Designing an antibody Fv against a Nocardia DUF397 protein

The surface this antibody covers on its target, a DUF397 domain-containing protein from Nocardia, is made up of two helical stretches and nearby loops, including one toward each end of the chain. It mixes hydrophobic and charged side chains with glycine-rich backbone.

Target sequence: MIAPPLVWRTSSYSGNTGGNCVEVASDGAHVFIRDSKYRREPSNDPSAEPVITLTPDQWDNFVKVALNRSKGPTEPAIEIDPAAHVELRAAGGPTLRFTPQEWEAFTAGATGGEFDSEILAA

Starting Fv: VH: DVKLVESGGGLVKLGGSLKLSCAASGFDFSDSVLSWVRQTPEKRLELVATIYDDASNTYHPDTMKGRFTISRDNAKNTLYLQMSSLKSEDTALYYCARTDIKEGLALAYWGQGTTLTVSS VL: DVVMTQTPLSLPVSLGDPASISCRSSQSVVSIYGIKLLHWYLQKPGQSPKLLIYKDSERASGVPDKFSGSGSGTDFTLKISRVEAEDQGVYFCSQNFRRLVTFGGGTKLEIK

The two are predicted to dock like this:
Amino acid sequence: MIAPPLVWRTSSYSGNTGGNCVEVASDGAHVFIRDSKYRREPSNDPSAEPVITLTPDQWDNFVKVALNRSKGPTEPAIEIDPAAHVELRAAGGPTLRFTPQEWEAFTAGATGGEFDSEILAA
Amino acid sequence: DVKLVESGGGLVKLGGSLKLSCAASGFDFSDSVLSWVRQTPEKRLELVATIYDDASNTYHPDTMKGRFTISRDNAKNTLYLQMSSLKSEDTALYYCARTDIKEGLALAYWGQGTTLTVSS
Amino acid sequence: DVVMTQTPLSLPVSLGDPASISCRSSQSVVSIYGIKLLHWYLQKPGQSPKLLIYKDSERASGVPDKFSGSGSGTDFTLKISRVEAEDQGVYFCSQNFRRLVTFGGGTKLEIK
């Protein structure tokens, strides 16, 4: 049996960031984060697309910190530049970079329950 | 100043159709999440539909699916509600409302409403 | 559907007295991240609803601190420390978990 492809979800609030958004998927064992901007650049190699892979516990902590519901270190690390951008730095892995608007759309979706484990598993 | 003005309400017979409009100003309409909420004669509030800034992204509660269609025209800064197969329980005051993502995704701005009366 | 039940339905109160309104949901309106997706609206006579409190306890812009919200899980309370004539109207609680918005039946606050 071939495993089903991942279903990538975006925030309902991402519609006006020019299609540029945080994308999230889960296979039940891990949660995956990628950047839609990678695939919009035609010279990028699809087989080299950066994907951050998290355990469910890492994901829960990451979202709680992203929503200001907890403090402390996360995987990926969240670095917020007051001037513009949010970087997600995976330990030993890729770094993803988002504008404040792209990040706000993600946190709005997360606030409303759009990225709860129950939704991602469906 | 955020302003939402509903129009198009009136008296409609059972099974009829009507299209409501909401003219918006004072904010970036194309970057907005908007809803129709109705208030019944018993004063109960019910979500009718939500449309996101991606106009193909809409939400209708199960009780509203199939009879009501929310849409937007960003060039005219106007939100619409197309209603069909109207029933007596659709008699209500229909509000246009705007979501505020910084205030818990709550409906922070409301118009004055337009009244739909469905008669037998 | 998440059913929101408010009590009391009618709340007569003397000028200057405190008031308390209860809202109970049929299931938790608290996200797995601890965000309380419970809001309060006031509809004054002849007016549209106005956001009063969001996320259980946060006052909307321009709302005086005599209004306070608290609660957890399924049980939430709005308190008004000193009721004035301009506080009259119908108070609604609301939840908006996962895009489904539902409202309580309302509590009509009147000066007796």

Every structure and outcome here is computed, and none is measured at the bench. Numbering is sequential along each chain. Antibody residues are marked heavy-chain or light-chain, and all other numbered residues belong to the target.

At the start, the heavy chain covers Ser12, Tyr13, Gly15, Glu104 and Ala108. The light chain meets residues between Trp59 and Arg69 and between Thr111 and Ile119. Each round makes one or more swaps in the template, the best design so far.

1. Q: What does light-chain I35K do in CDR-L1? A: It is predicted to be deleterious, so the starting design remains the template. Isoleucine rests against Leu67, Arg69 and Thr111. Lysine keeps these neighbours and adds a hydrogen bond to the Leu67 backbone, while light-chain Leu37 loses contact with Gly112. A positive charge beside Arg69 may cost more than the new bond returns.

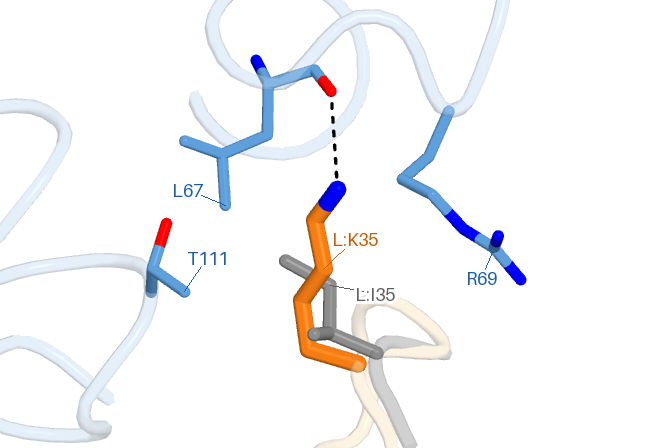
Light-chain I35K is shown with the old side chain in gray, the new one in orange, and target Leu67, Arg69 and Thr111 in blue. Here and below, any dashes link polar atoms that lie close in one sampled model; the text goes by what most predictions agree on, which may be fewer bonds.

2. Q: How does heavy-chain Y52N fare in CDR-H2? A: The swap is predicted to be neutral and is not kept. The tyrosine's packing against Ser12 and Tyr13 gives way to a hydrogen bond from asparagine to the Ser14 backbone. Heavy-chain Asn57 now touches Ser12, and heavy-chain Asp54 bonds to the Asn16 backbone, so the loop may be compensating for the missing ring.

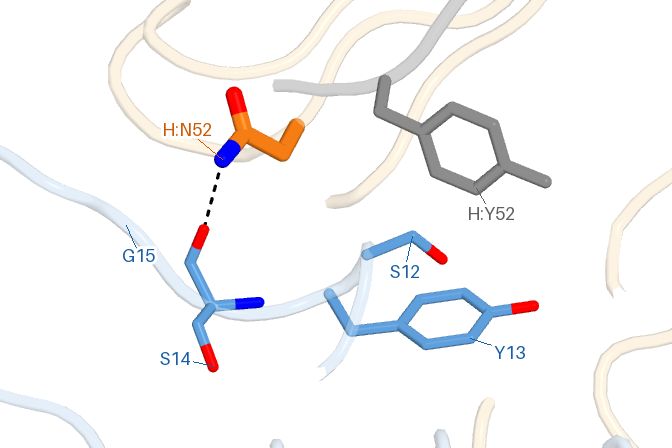
Heavy-chain Y52N is shown with target Ser12, Tyr13, Ser14 and Gly15.

3. Q: What comes of adding a hydroxyl in CDR-L3 with light-chain F97Y? A: This is predicted to be beneficial and becomes the template. Phenylalanine only grazes Gly112, Gly113 and Asp116, whereas tyrosine settles against the last two and hydrogen-bonds to Asp116. Light-chain Ile32 also gains a backbone hydrogen bond to that aspartate. A hydroxyl is a good donor for a carboxylate, and here it probably anchors a loosely placed ring.

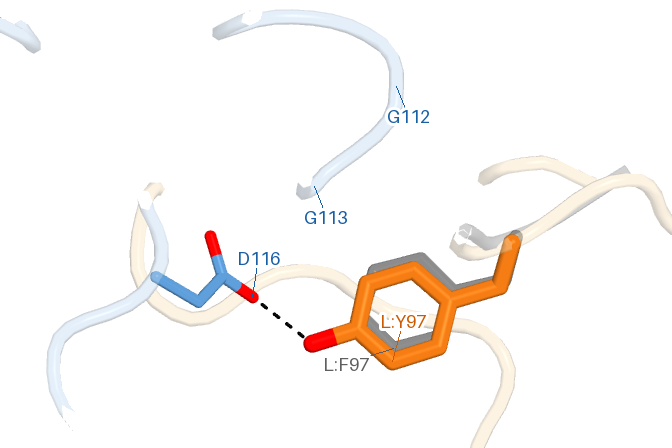
Light-chain F97Y is shown with target Gly112, Gly113 and Asp116.

4. Q: What about a larger ring there, light-chain Y97W? A: Tryptophan is predicted to be deleterious, and tyrosine stays. The indole merely brushes the target loop and makes no hydrogen bond to Asp116. The bonds from light-chain Ile32 to Asp116 and light-chain Tyr33 to Trp59 also disappear. A well-placed donor seems to matter more here than aromatic area.

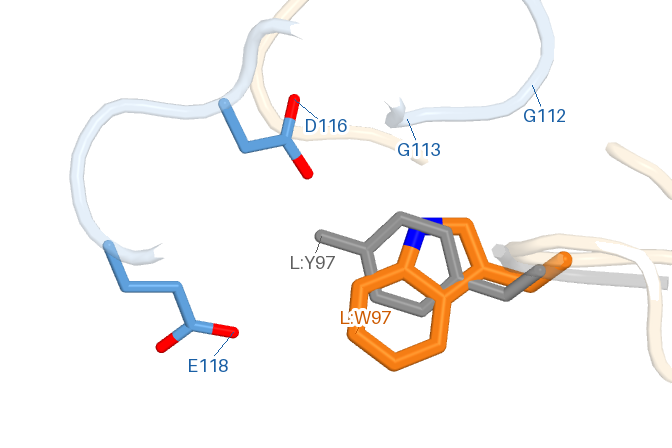
Light-chain Y97W is shown with target Gly112, Gly113, Asp116 and Glu118.

5. Q: What happens when heavy-chain T99I joins light-chain S31N/Y33F? A: Together they are predicted to be beneficial, and all three enter the template. Light-chain Ser31 hardly reaches Asp116, but the longer asparagine hydrogen-bonds to the backbone of Ala110 and Thr111. Light-chain Phe33 gives up the tyrosine's bonds to Trp59 and the Phe115 backbone, and lies against Trp59, Val63, Lys64 and Leu67. Heavy-chain position 99 has no lasting target contact before or after. The asparagine's bonds are a plausible source of the gain, though this round cannot separate the swaps.

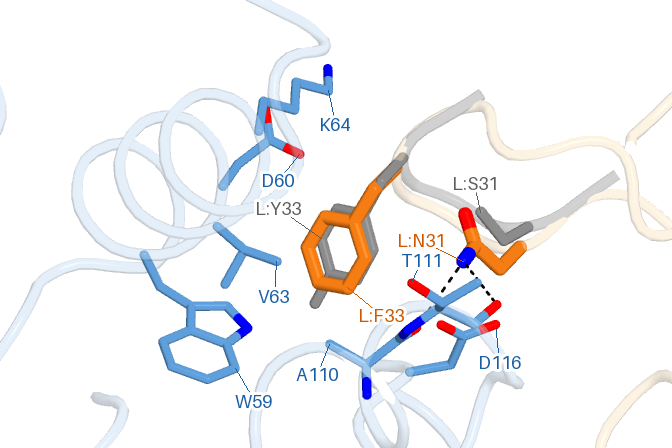
Light-chain S31N/Y33F is shown with target Trp59, Val63, Lys64, Ala110, Thr111 and Asp116.

6. Q: How does light-chain I32D affect the design? A: It is predicted to be beneficial and is carried forward. Isoleucine leans on Asp116 and Ser117, with a backbone hydrogen bond to Asp116. Aspartate retains that bond and adds others to the side chain and backbone of Ser117. These apparently outweigh the repulsion expected from placing a negative charge close to Asp116.

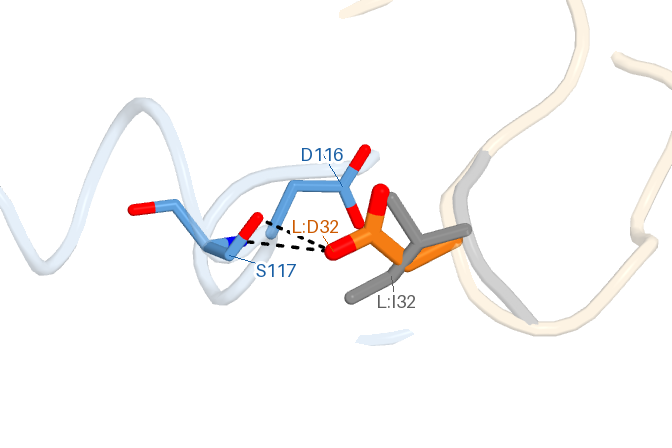
Light-chain I32D is shown with target Asp116 and Ser117.

7. Q: What is the effect of heavy-chain Y52H? A: Histidine is predicted to be neutral, leaving the template unchanged. Its ring covers Ser12 and Tyr13 as tyrosine's does and adds a hydrogen bond to the Ser12 backbone, with no clear benefit. Taken with round 2, this suggests that the site accepts several ways of touching the same loop.

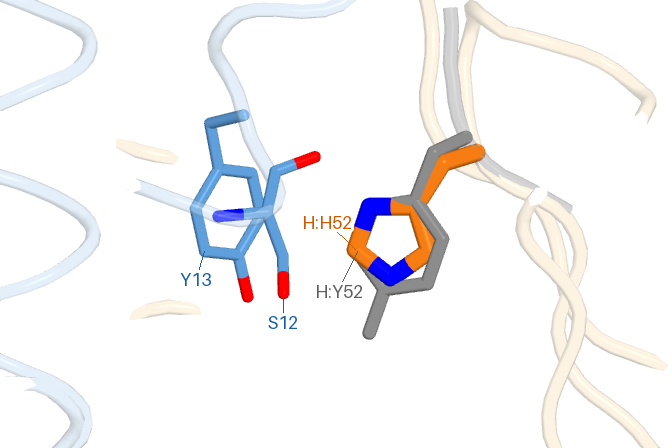
Heavy-chain Y52H is shown with target Ser12 and Tyr13.

8. Q: And heavy-chain D54Q, further along CDR-H2? A: The predicted effect is neutral, so aspartate stays. It sits against Gly15, which glutamine only skims. A salt bridge appears elsewhere, between heavy-chain Lys102 and Glu104. The two changes may cancel, or both may count for little.

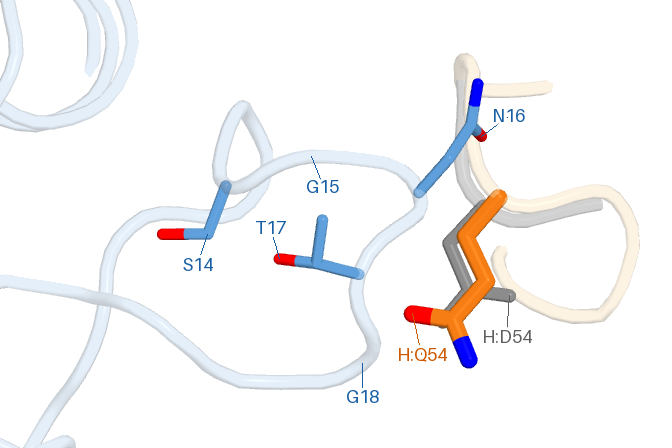
Heavy-chain D54Q is shown with the target stretch from Ser14 to Gly18.

9. Q: What follows from heavy-chain Y52G/L105N with light-chain D32T? A: The combination is predicted to be deleterious and is dropped. Glycine loses the tyrosine's contacts with Ser12 and Tyr13. Heavy-chain Leu105 fits against Tyr13, Ala108 and Thr111; asparagine still touches Tyr13 and hydrogen-bonds to it and the Ala108 backbone, but no longer meets Thr111. Light-chain Thr32 gains a bond to Asp116 and loses the one to the Ser117 side chain. Lost packing may outweigh the new polar contacts, but no single swap can be blamed.

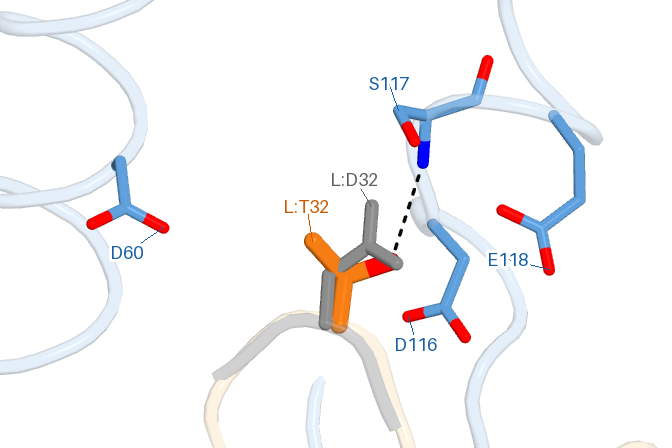
Light-chain D32T is shown with target Asp60, Asp116, Ser117 and Glu118.

10. Q: How does the design respond to light-chain N31P/F33N/R98G? A: This set is predicted to be strongly deleterious, and the template stands. None of the new residues holds a steady contact with the target. Gone are the bonds to Ala110 and Thr111, the ring's packing around Val63, and light-chain Arg98's backbone bond to Gly112 and contacts with Gly113 and Ile119. Even the unchanged light-chain Tyr97 loses its packing. Proline restricts a backbone and glycine loosens it, so both loops may be disturbed, although each swap's share is unknown.

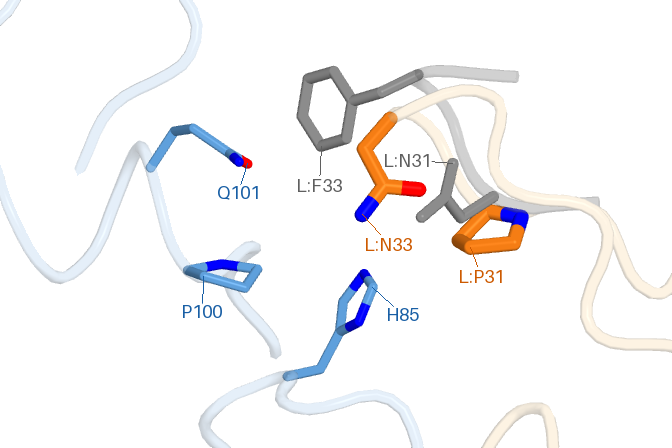
Light-chain N31P/F33N is shown with target His85, Pro100 and Gln101, with the old binder superimposed on the new pose.

11. Q: What does light-chain F33T do? A: Threonine is predicted to be neutral and is not adopted. It lacks the ring's contacts with Trp59 and Asp60, but still meets Val63, Lys64 and Leu67, and its backbone bonds to Arg69. Light-chain Ile35 also regains contact with Thr111. An aromatic ring therefore seems dispensable while this helical patch stays covered.

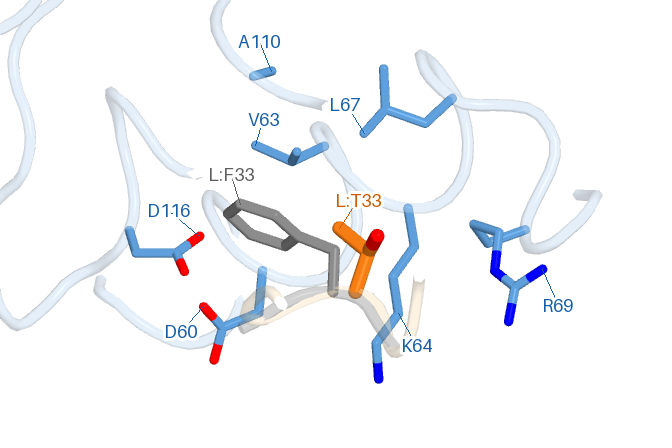
Light-chain F33T is shown with target Asp60, Val63, Lys64, Leu67 and Arg69.

12. Q: What results from light-chain G34D, next door? A: The outcome is predicted to be neutral, and glycine remains. Aspartate preserves the backbone hydrogen bond to Arg69 and forms a salt bridge with Lys64, while light-chain Arg98 pairs with Asp116. Charged groups must shed water to pair up, which may explain why these bridges bring no net gain.

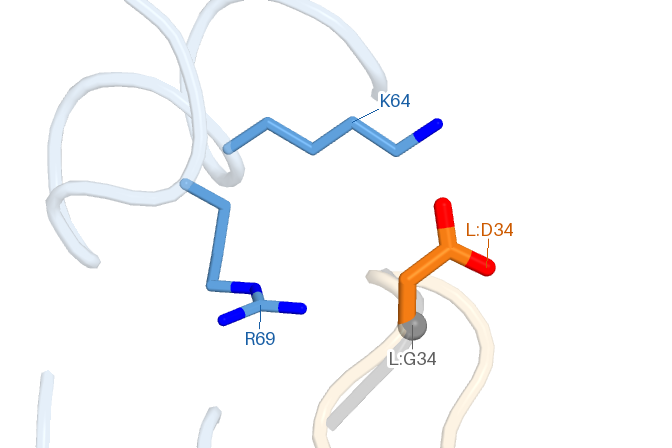
Light-chain G34D is shown with target Lys64 and Arg69.

13. Q: What if light-chain F33Y restores the original residue? A: The reversal is predicted to be neutral, so phenylalanine is retained. Tyrosine covers much the same patch and recovers its hydrogen bonds to Trp59 and the Phe115 backbone. Since the hydroxyl makes little difference in this template, the gain in round 5 more likely comes from one or both of the other swaps.

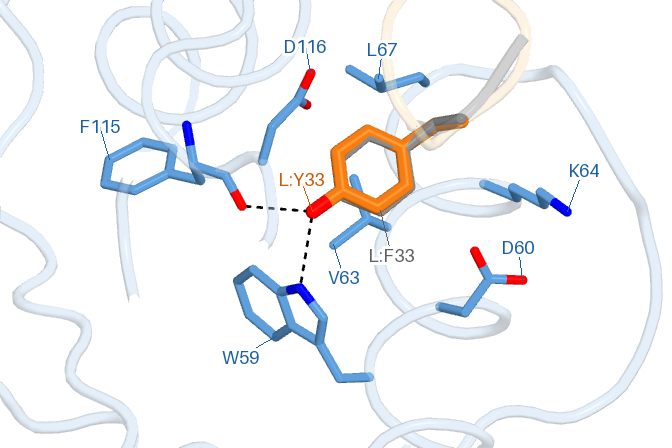
Light-chain F33Y is shown with target Trp59, Val63, Lys64, Leu67 and Phe115.

14. Q: How does heavy-chain I101W fare in CDR-H3? A: It is predicted to be neutral and is left out. Isoleucine contacts Tyr13, Glu104 and Ala108, while tryptophan keeps only the first two. The extra bulk seems to find no additional surface to cover.

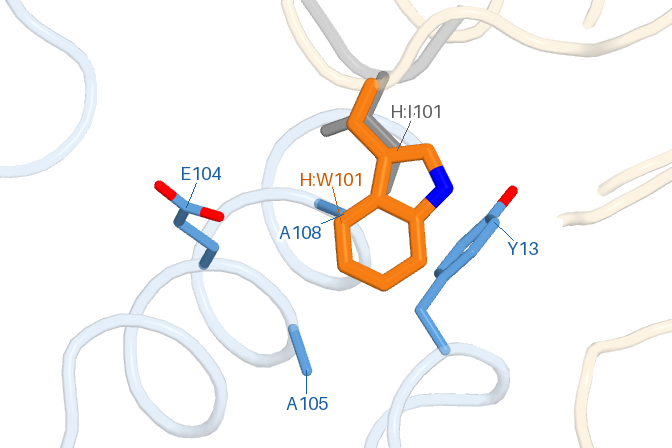
Heavy-chain I101W is shown with target Tyr13, Glu104, Ala105 and Ala108.

The best design is the template from round 6, carrying heavy-chain T99I and light-chain S31N/I32D/Y33F/F97Y. It is predicted to be far better than the start, and its interface is modelled with confidence.

Final Fv: VH: DVKLVESGGGLVKLGGSLKLSCAASGFDFSDSVLSWVRQTPEKRLELVATIYDDASNTYHPDTMKGRFTISRDNAKNTLYLQMSSLKSEDTALYYCARIDIKEGLALAYWGQGTTLTVSS VL: DVVMTQTPLSLPVSLGDPASISCRSSQSVVNDFGIKLLHWYLQKPGQSPKLLIYKDSERASGVPDKFSGSGSGTDFTLKISRVEAEDQGVYFCSQNYRRLVTFGGGTKLEIK

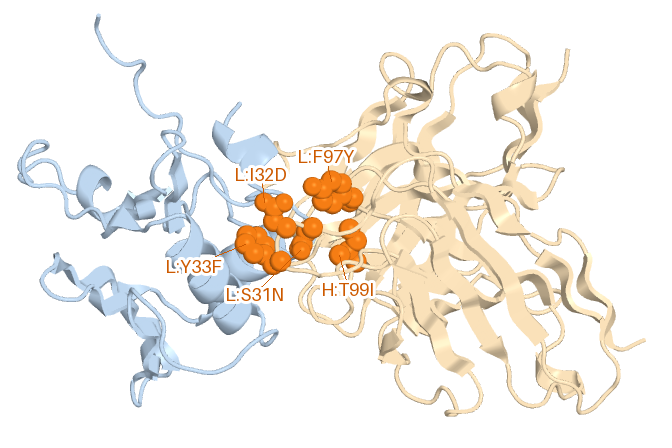
The final complex is shown with the target in pale blue, the antibody in pale orange, and side chains that differ from the start as orange spheres.

Against this target, the predictions favor a light chain that hydrogen-bonds along the stretch from Ala110 to Ser117. Light-chain Tyr97 engages Asp116 and light-chain Asp32 engages Ser117, each supported by a single swap. Light-chain Asn31 and light-chain Arg98 hold the target backbone, though they are tested only in combinations. Light-chain position 33 covers Val63, Lys64 and Leu67 about equally well with phenylalanine, tyrosine or threonine.

Around Tyr13 and Ala108, the favored design keeps hydrophobic side chains at heavy-chain positions 101 and 105, while heavy-chain position 52 accepts tyrosine, histidine or asparagine. The predictions argue against lysine at light-chain position 35, tryptophan at light-chain position 97, and stripping several contacting side chains at once. Added salt bridges or bulk alone bring no predicted gain.